User: The target is coenzyme PQQ synthesis D from Actinomycetes, possibly a single domain of it: MTASAVPDTVPSIRTQARFRRMRGTTMVGVGPAALELSDTAVVILGHVDGRRSVARIGELVAQEFGIDADEATADVLDLVRDLAGSGVLALEAPEGP

The starting design is an 84-residue minibinder: QNFSLLDFELPPPDKPTDDSFDRYQEAFFAIKELADKGDIDKALEIIDKFIEYLKKNAKDNPEYKIVFNQAKLLREKLKRKRKQ

The predicted pose of the binder on its target:
Amino acid sequence: MTASAVPDTVPSIRTQARFRRMRGTTMVGVGPAALELSDTAVVILGHVDGRRSVARIGELVAQEFGIDADEATADVLDLVRDLAGSGVLALEAPEGP
Amino acid sequence: QNFSLLDFELPPPDKPTDDSFDRYQEAFFAIKELADKGDIDKALEIIDKFIEYLKKNAKDNPEYKIVFNQAKLLREKLKRKRKQ
Repeated sequence: MTASAVPDTVPSIRTQARFRRMRGTTMVGVGPAALELSDTAVVILGHVDGRRSVARIGELVAQEFGIDADEATADVLDLVRDLAGSGVLALEAPEGP
Repeated sequence: QNFSLLDFELPPPDKPTDDSFDRYQEAFFAIKELADKGDIDKALEIIDKFIEYLKKNAKDNPEYKIVFNQAKLLREKLKRKRKQ
């Protein structure tokens, strides 16, 4: 059990996160560390607006790639957990009243 | 220092190049630096113009969606700071 993302979690990109592109490869980091992002990860991050849940992002990604929504949500969860662990994303409590 | 979009020439969002995303990231962080130095009102004025520039042509391009969302989040944080 972690305090990490679940489908109802709302991720946001921290204002300290810096992106850059090098020869078609997108990198992201906070401070000196940098992570390489796949093209799929860049698409997922384009849906991260601080209002959408992981599940909602998964639905949008599933439509764009023609894959099952549950599979897309699992992929989004994996990325969100990775990027929260590296300090790129902040996680909010699940959407609710 | 002048951060107007006329003085800060940005490539158009509908014709991205390898350095277009980097230029938008540089613009975003220049605005954030202004805000970090305490010039909240000026940073809000500039971030509004930056968001409107991105909005005109930043449809289904994930790179511009990322920076557009970063800019909107920063604007909301600065509005909250100004009210305090």

Where does it sit?

Reply: Binder helix 1 lies along target residues T15 to R21, a loop running into a strand. Helix 3 meets the same stretch, plus target I13 and the helix and loop from V42 to D49. All structures and binding changes here are computed predictions, with no laboratory measurement behind them.

User: What does the first round's replacement, L73->M, do?

Reply: Binder L73, in helix 3, rests against target T15. The replacement is a predicted gain and enters the working design. M73 touches target S12 instead, while binder F28 meets target T15, binder I66 reaches target V42, and binder Q70 trades contact with target F19 for a hydrogen bond to the R14 backbone. Flexible methionine may let its neighbors settle more closely.

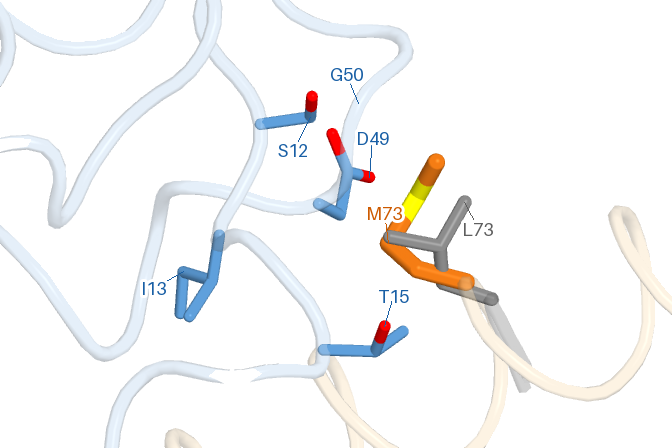
L73->M, with the old side chain gray, the new one orange, and target residues including S12 and T15 blue. Only one of the repeated predictions is pictured each time, with dashes for its possible hydrogen bonds; the text follows the consensus of the predictions, so the two can differ.

User: What about F29->E?

Reply: Binder F29, in helix 1, lies across target Q16, A17 and R18. The variant ranks lower than the working design. Glutamate forms a salt bridge with R18 but leaves Q16 and A17, suggesting that a charge pair cannot replace the ring's broad coverage.

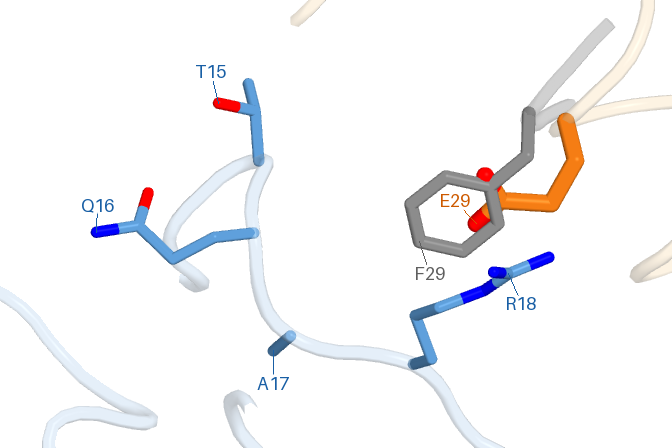
F29->E beside target Q16, A17 and R18.

User: And D22->E?

Reply: Binder D22, in helix 1, touches target R20 and hydrogen-bonds to the R21 backbone. Glutamate is predicted to weaken binding. It only grazes those residues, perhaps because the extra carbon puts the same charge in a less suitable place.

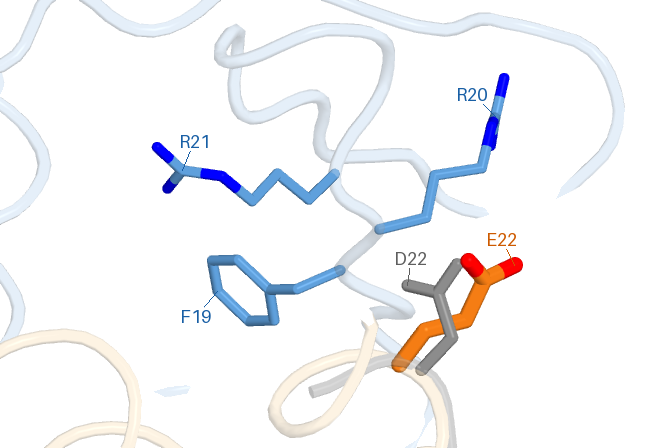
D22->E near target R20 and R21.

User: How does E76->T fare?

Reply: Binder E76, in helix 3, has no consistent contact with the target. The result is a predicted loss. Threonine makes none either, and the contacts that binder F28, I66 and Q70 gained in the first round disappear, so the effect is probably indirect.

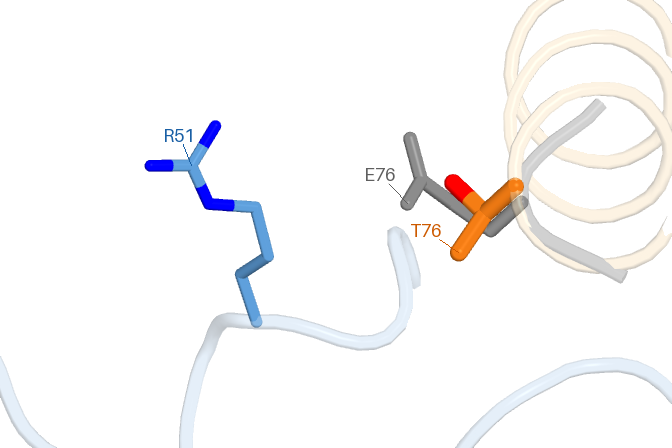
E76->T with target R51.

User: What happens with P62->E?

Reply: Binder P62, in helix 3, sits against target V42 and V43. This version is predicted to bind worse. Glutamate keeps V43, loses V42 and comes near target E64, so poorer nonpolar packing and repulsion between acids may both contribute.

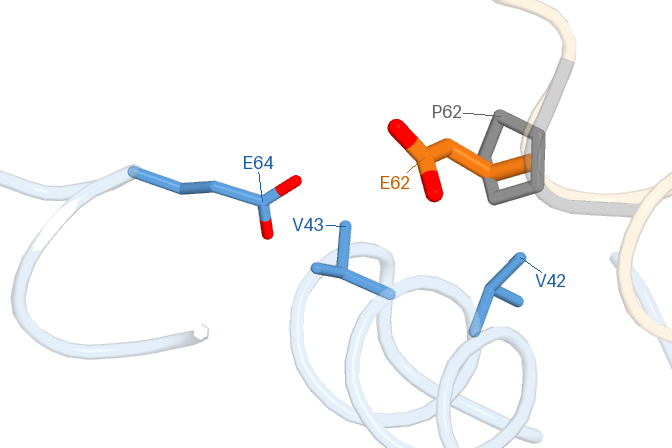
P62->E near target V42, V43 and E64.

User: And next door, E63->R?

Reply: Binder E63 forms a salt bridge with target R21 and a hydrogen bond with T26. The predicted loss is large. The binder can no longer be placed reliably, leaving its new contacts unknown. Arginine likely turns attraction to target R21 into repulsion.

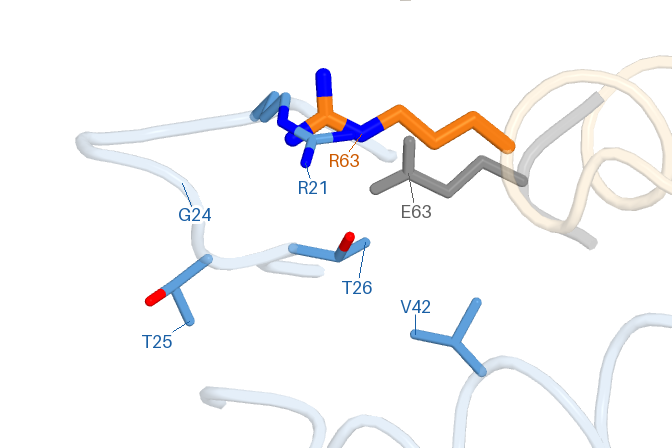
E63->R overlaid on the working design's pose, near target R21, T26 and V42.

User: What does F29->Y do?

Reply: The binder's phenylalanine covers target Q16, A17 and R18. Tyrosine ranks lower. It keeps R18 and hydrogen-bonds to the target backbone at T15 and A17, but binder Q70 loses its bonds to target R14 and A17. The added hydroxyl may compete with Q70 for this loop.

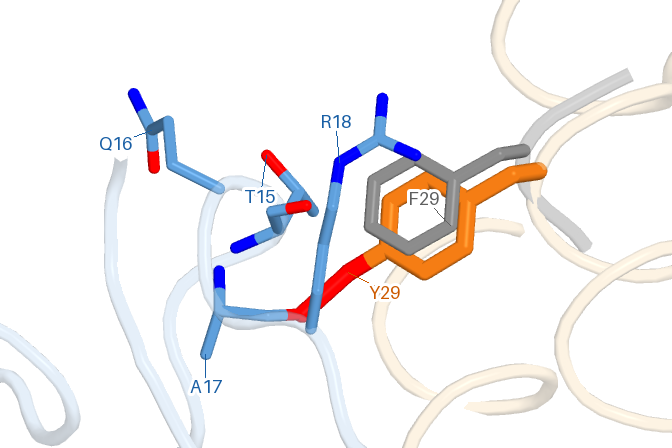
F29->Y beside target T15, A17 and R18.

User: How about I66->K?

Reply: Binder I66, in helix 3, nestles among target F19, V42 and L45. Lysine is predicted to weaken binding greatly. No dependable bound arrangement emerges, plausibly because burying a charge in this hydrophobic patch is costly.

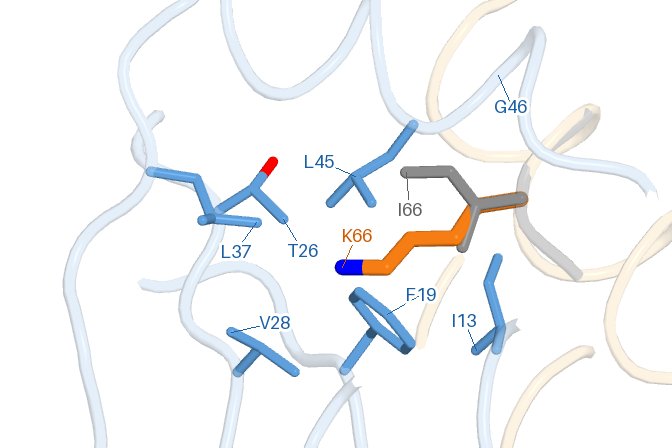
I66->K overlaid on the working design's pose, near target I13, F19 and L45.

User: And F21->Y?

Reply: Binder F21, in helix 1, contacts target F19 and R20. This round brings a predicted loss. Tyrosine touches target F19 and R21 instead, and binder F28 and L74 come away from target T15. Accommodating the hydroxyl may shift the binder.

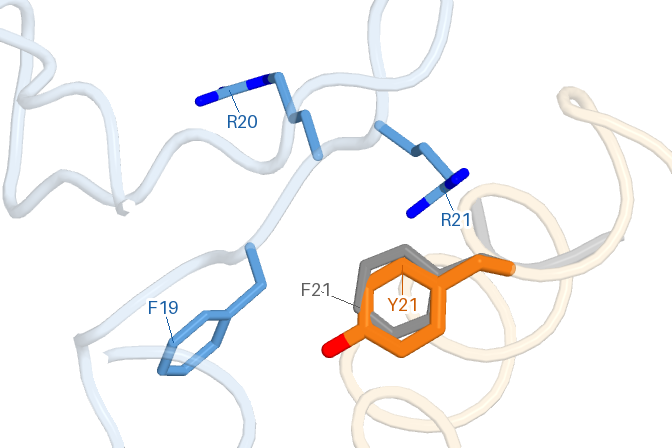
F21->Y beside target F19, R20 and R21.

User: What comes of F29->L?

Reply: The binder's ring spans target Q16 through R18. With leucine, the design is predicted to bind worse. L29 reaches only R18, and binder Q70 again loses its bonds to the target backbone. Together with glutamate and tyrosine, this suggests that the spot suits a broad, entirely nonpolar ring.

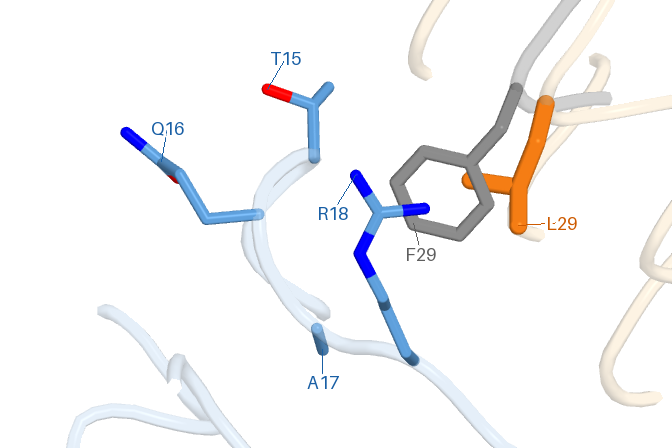
F29->L against target Q16, A17 and R18.

User: What about Q70->E?

Reply: Binder Q70, in helix 3, touches target I13 and hydrogen-bonds to the backbone of R14 and A17. The variant ranks far lower. Glutamate lies against target I13 and F19, but the bonds are gone. Glutamine's amide can donate hydrogen bonds to backbone carbonyls and a carboxylate cannot, which likely explains the difference.

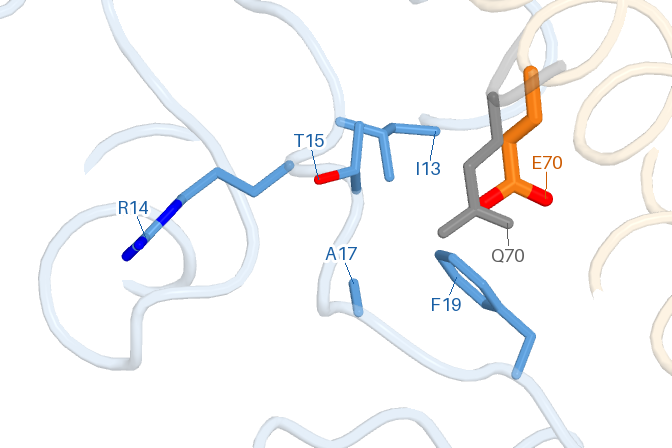
Q70->E among target I13, R14, A17 and F19.

User: And D22->L?

Reply: The binder's aspartate meets target R20 and the R21 backbone. Predicted binding is essentially unchanged, and the working design keeps D22. Leucine makes no lasting target contact, so lost contacts alone cannot explain glutamate's earlier result.

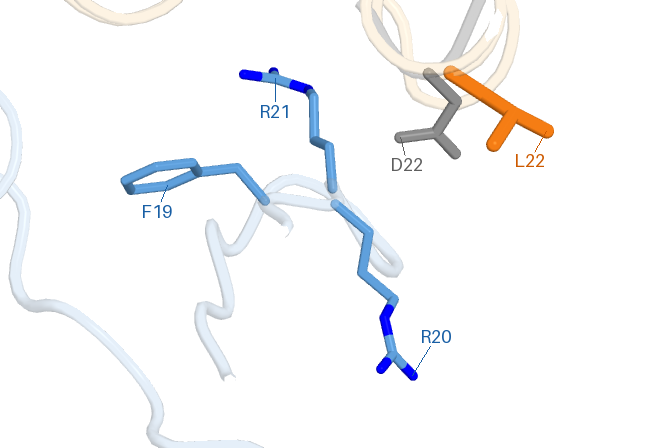
D22->L near target R20 and R21.

User: How does K32->M do?

Reply: Binder K32, in helix 1, leans on target T15. Methionine gives a predicted loss. It still touches T15, but binder F21, F28 and I66 lose target R20, T15 and V42, respectively. The local contacts offer no clear cause.

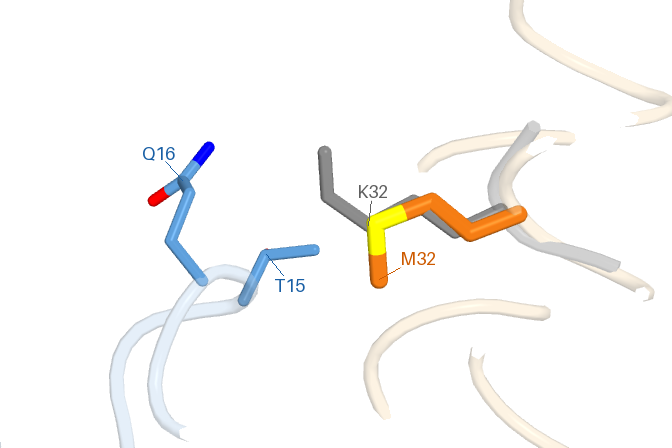
K32->M beside target T15 and Q16.

User: What does E63->G do?

Reply: Binder E63 pairs with target R21 and bonds to T26. Glycine ranks lower. It merely brushes target V42, with no side chain to form the salt bridge. Removing the charge costs less than reversing it, consistent with an electrostatic role.

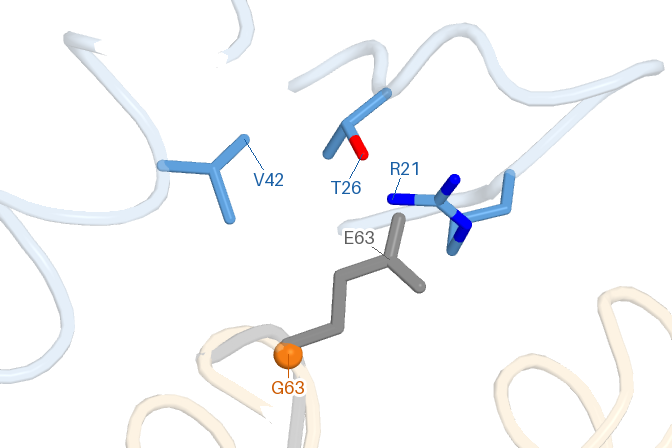
E63->G near target R21, T26 and V42.

User: And D22->N?

Reply: Binder D22 contacts target R20 and bonds to the R21 backbone. Asparagine is predicted to strengthen binding and joins M73 in the working design. It keeps the backbone bond and now rests against target R21 in place of R20. A neutral amide of aspartate's length may suit this strand edge better, while glutamate and leucine both miss the bond.

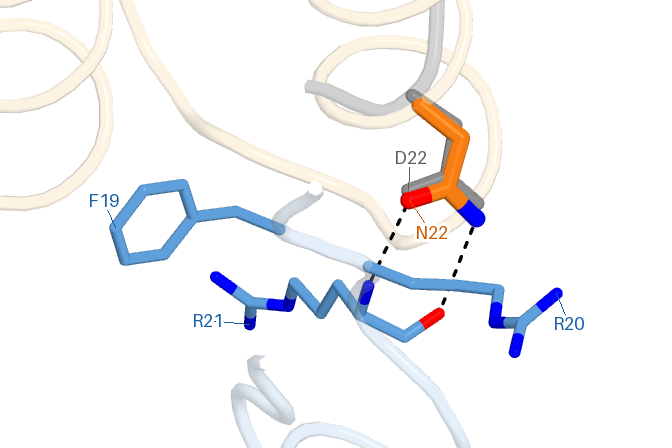
D22->N alongside target R20 and R21.

User: What about P16->D?

Reply: Binder P16, in a loop, touches target R21. The variant ranks about level with the working design, so proline stays. Aspartate forms a salt bridge with R21, and binder T17 and E63 gain hydrogen bonds to target R21 and T26, respectively. Losing proline's rigidity may offset these additions.

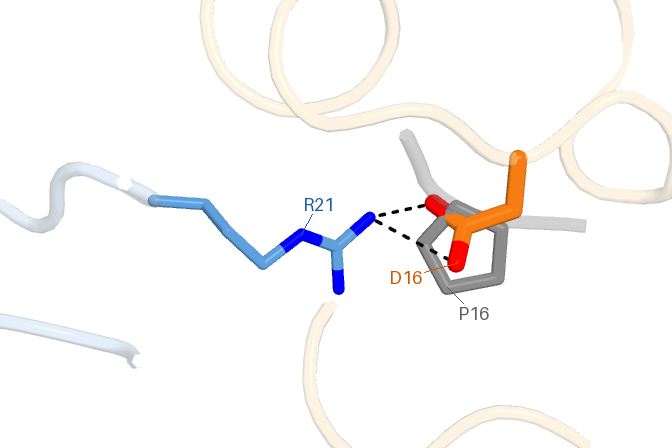
P16->D beside target R21.

User: How does F21->Y fare with N22 in place?

Reply: Binder F21 now contacts target F19, R20 and R21. Tyrosine is again predicted to weaken binding. It keeps those partners, but binder P16 loses target R21, and binder P62 and I66 lose target V42. As before, the hydroxyl may disturb the fit elsewhere.

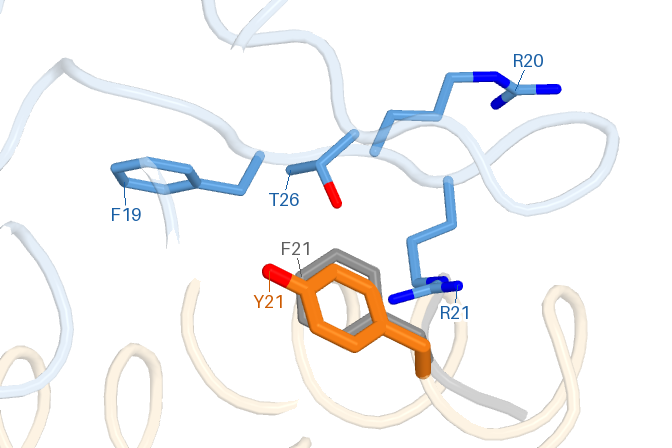
F21->Y with target F19, R20, R21 and T26.

User: Which design ranks highest overall?

Reply: The one carrying L73->M and D22->N, which has a confidently modelled interface and is predicted to bind far better than the start: QNFSLLDFELPPPDKPTDDSFNRYQEAFFAIKELADKGDIDKALEIIDKFIEYLKKNAKDNPEYKIVFNQAKMLREKLKRKRKQ

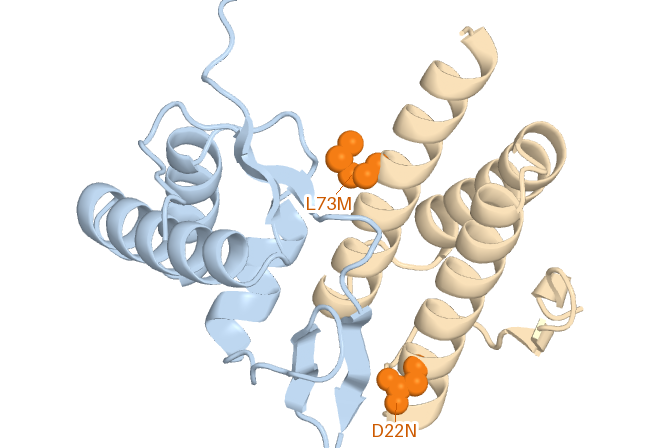
The final complex, with the target pale blue, the binder pale orange, and the binder's N22 and M73 side chains as orange spheres.

User: What does this target want from a binder?

Reply: On binder helix 3, the predictions favor hydrophobic I66 against target F19, V42 and L45, acidic E63 facing target R21, and the amide of Q70 bonding to the target's R14 and A17 backbone. They also prefer compact P62 and flexible M73. On helix 1, they favor phenylalanine at 21 and 29 and a short neutral amide at 22. Binder D18, Q25 and N69 also bond to the target backbone, though no round tests them.

The largest predicted losses come from a positive charge at binder position 63 or 66, or an acid at 70. The predictions also disfavor hydroxyls on the rings at 21 and 29, smaller side chains at 29, glutamate at 22 or 62, glycine at 63, methionine at 32 and threonine at 76. An added salt bridge or hydrogen bond does not by itself bring a predicted gain, especially when it displaces existing packing or backbone bonds.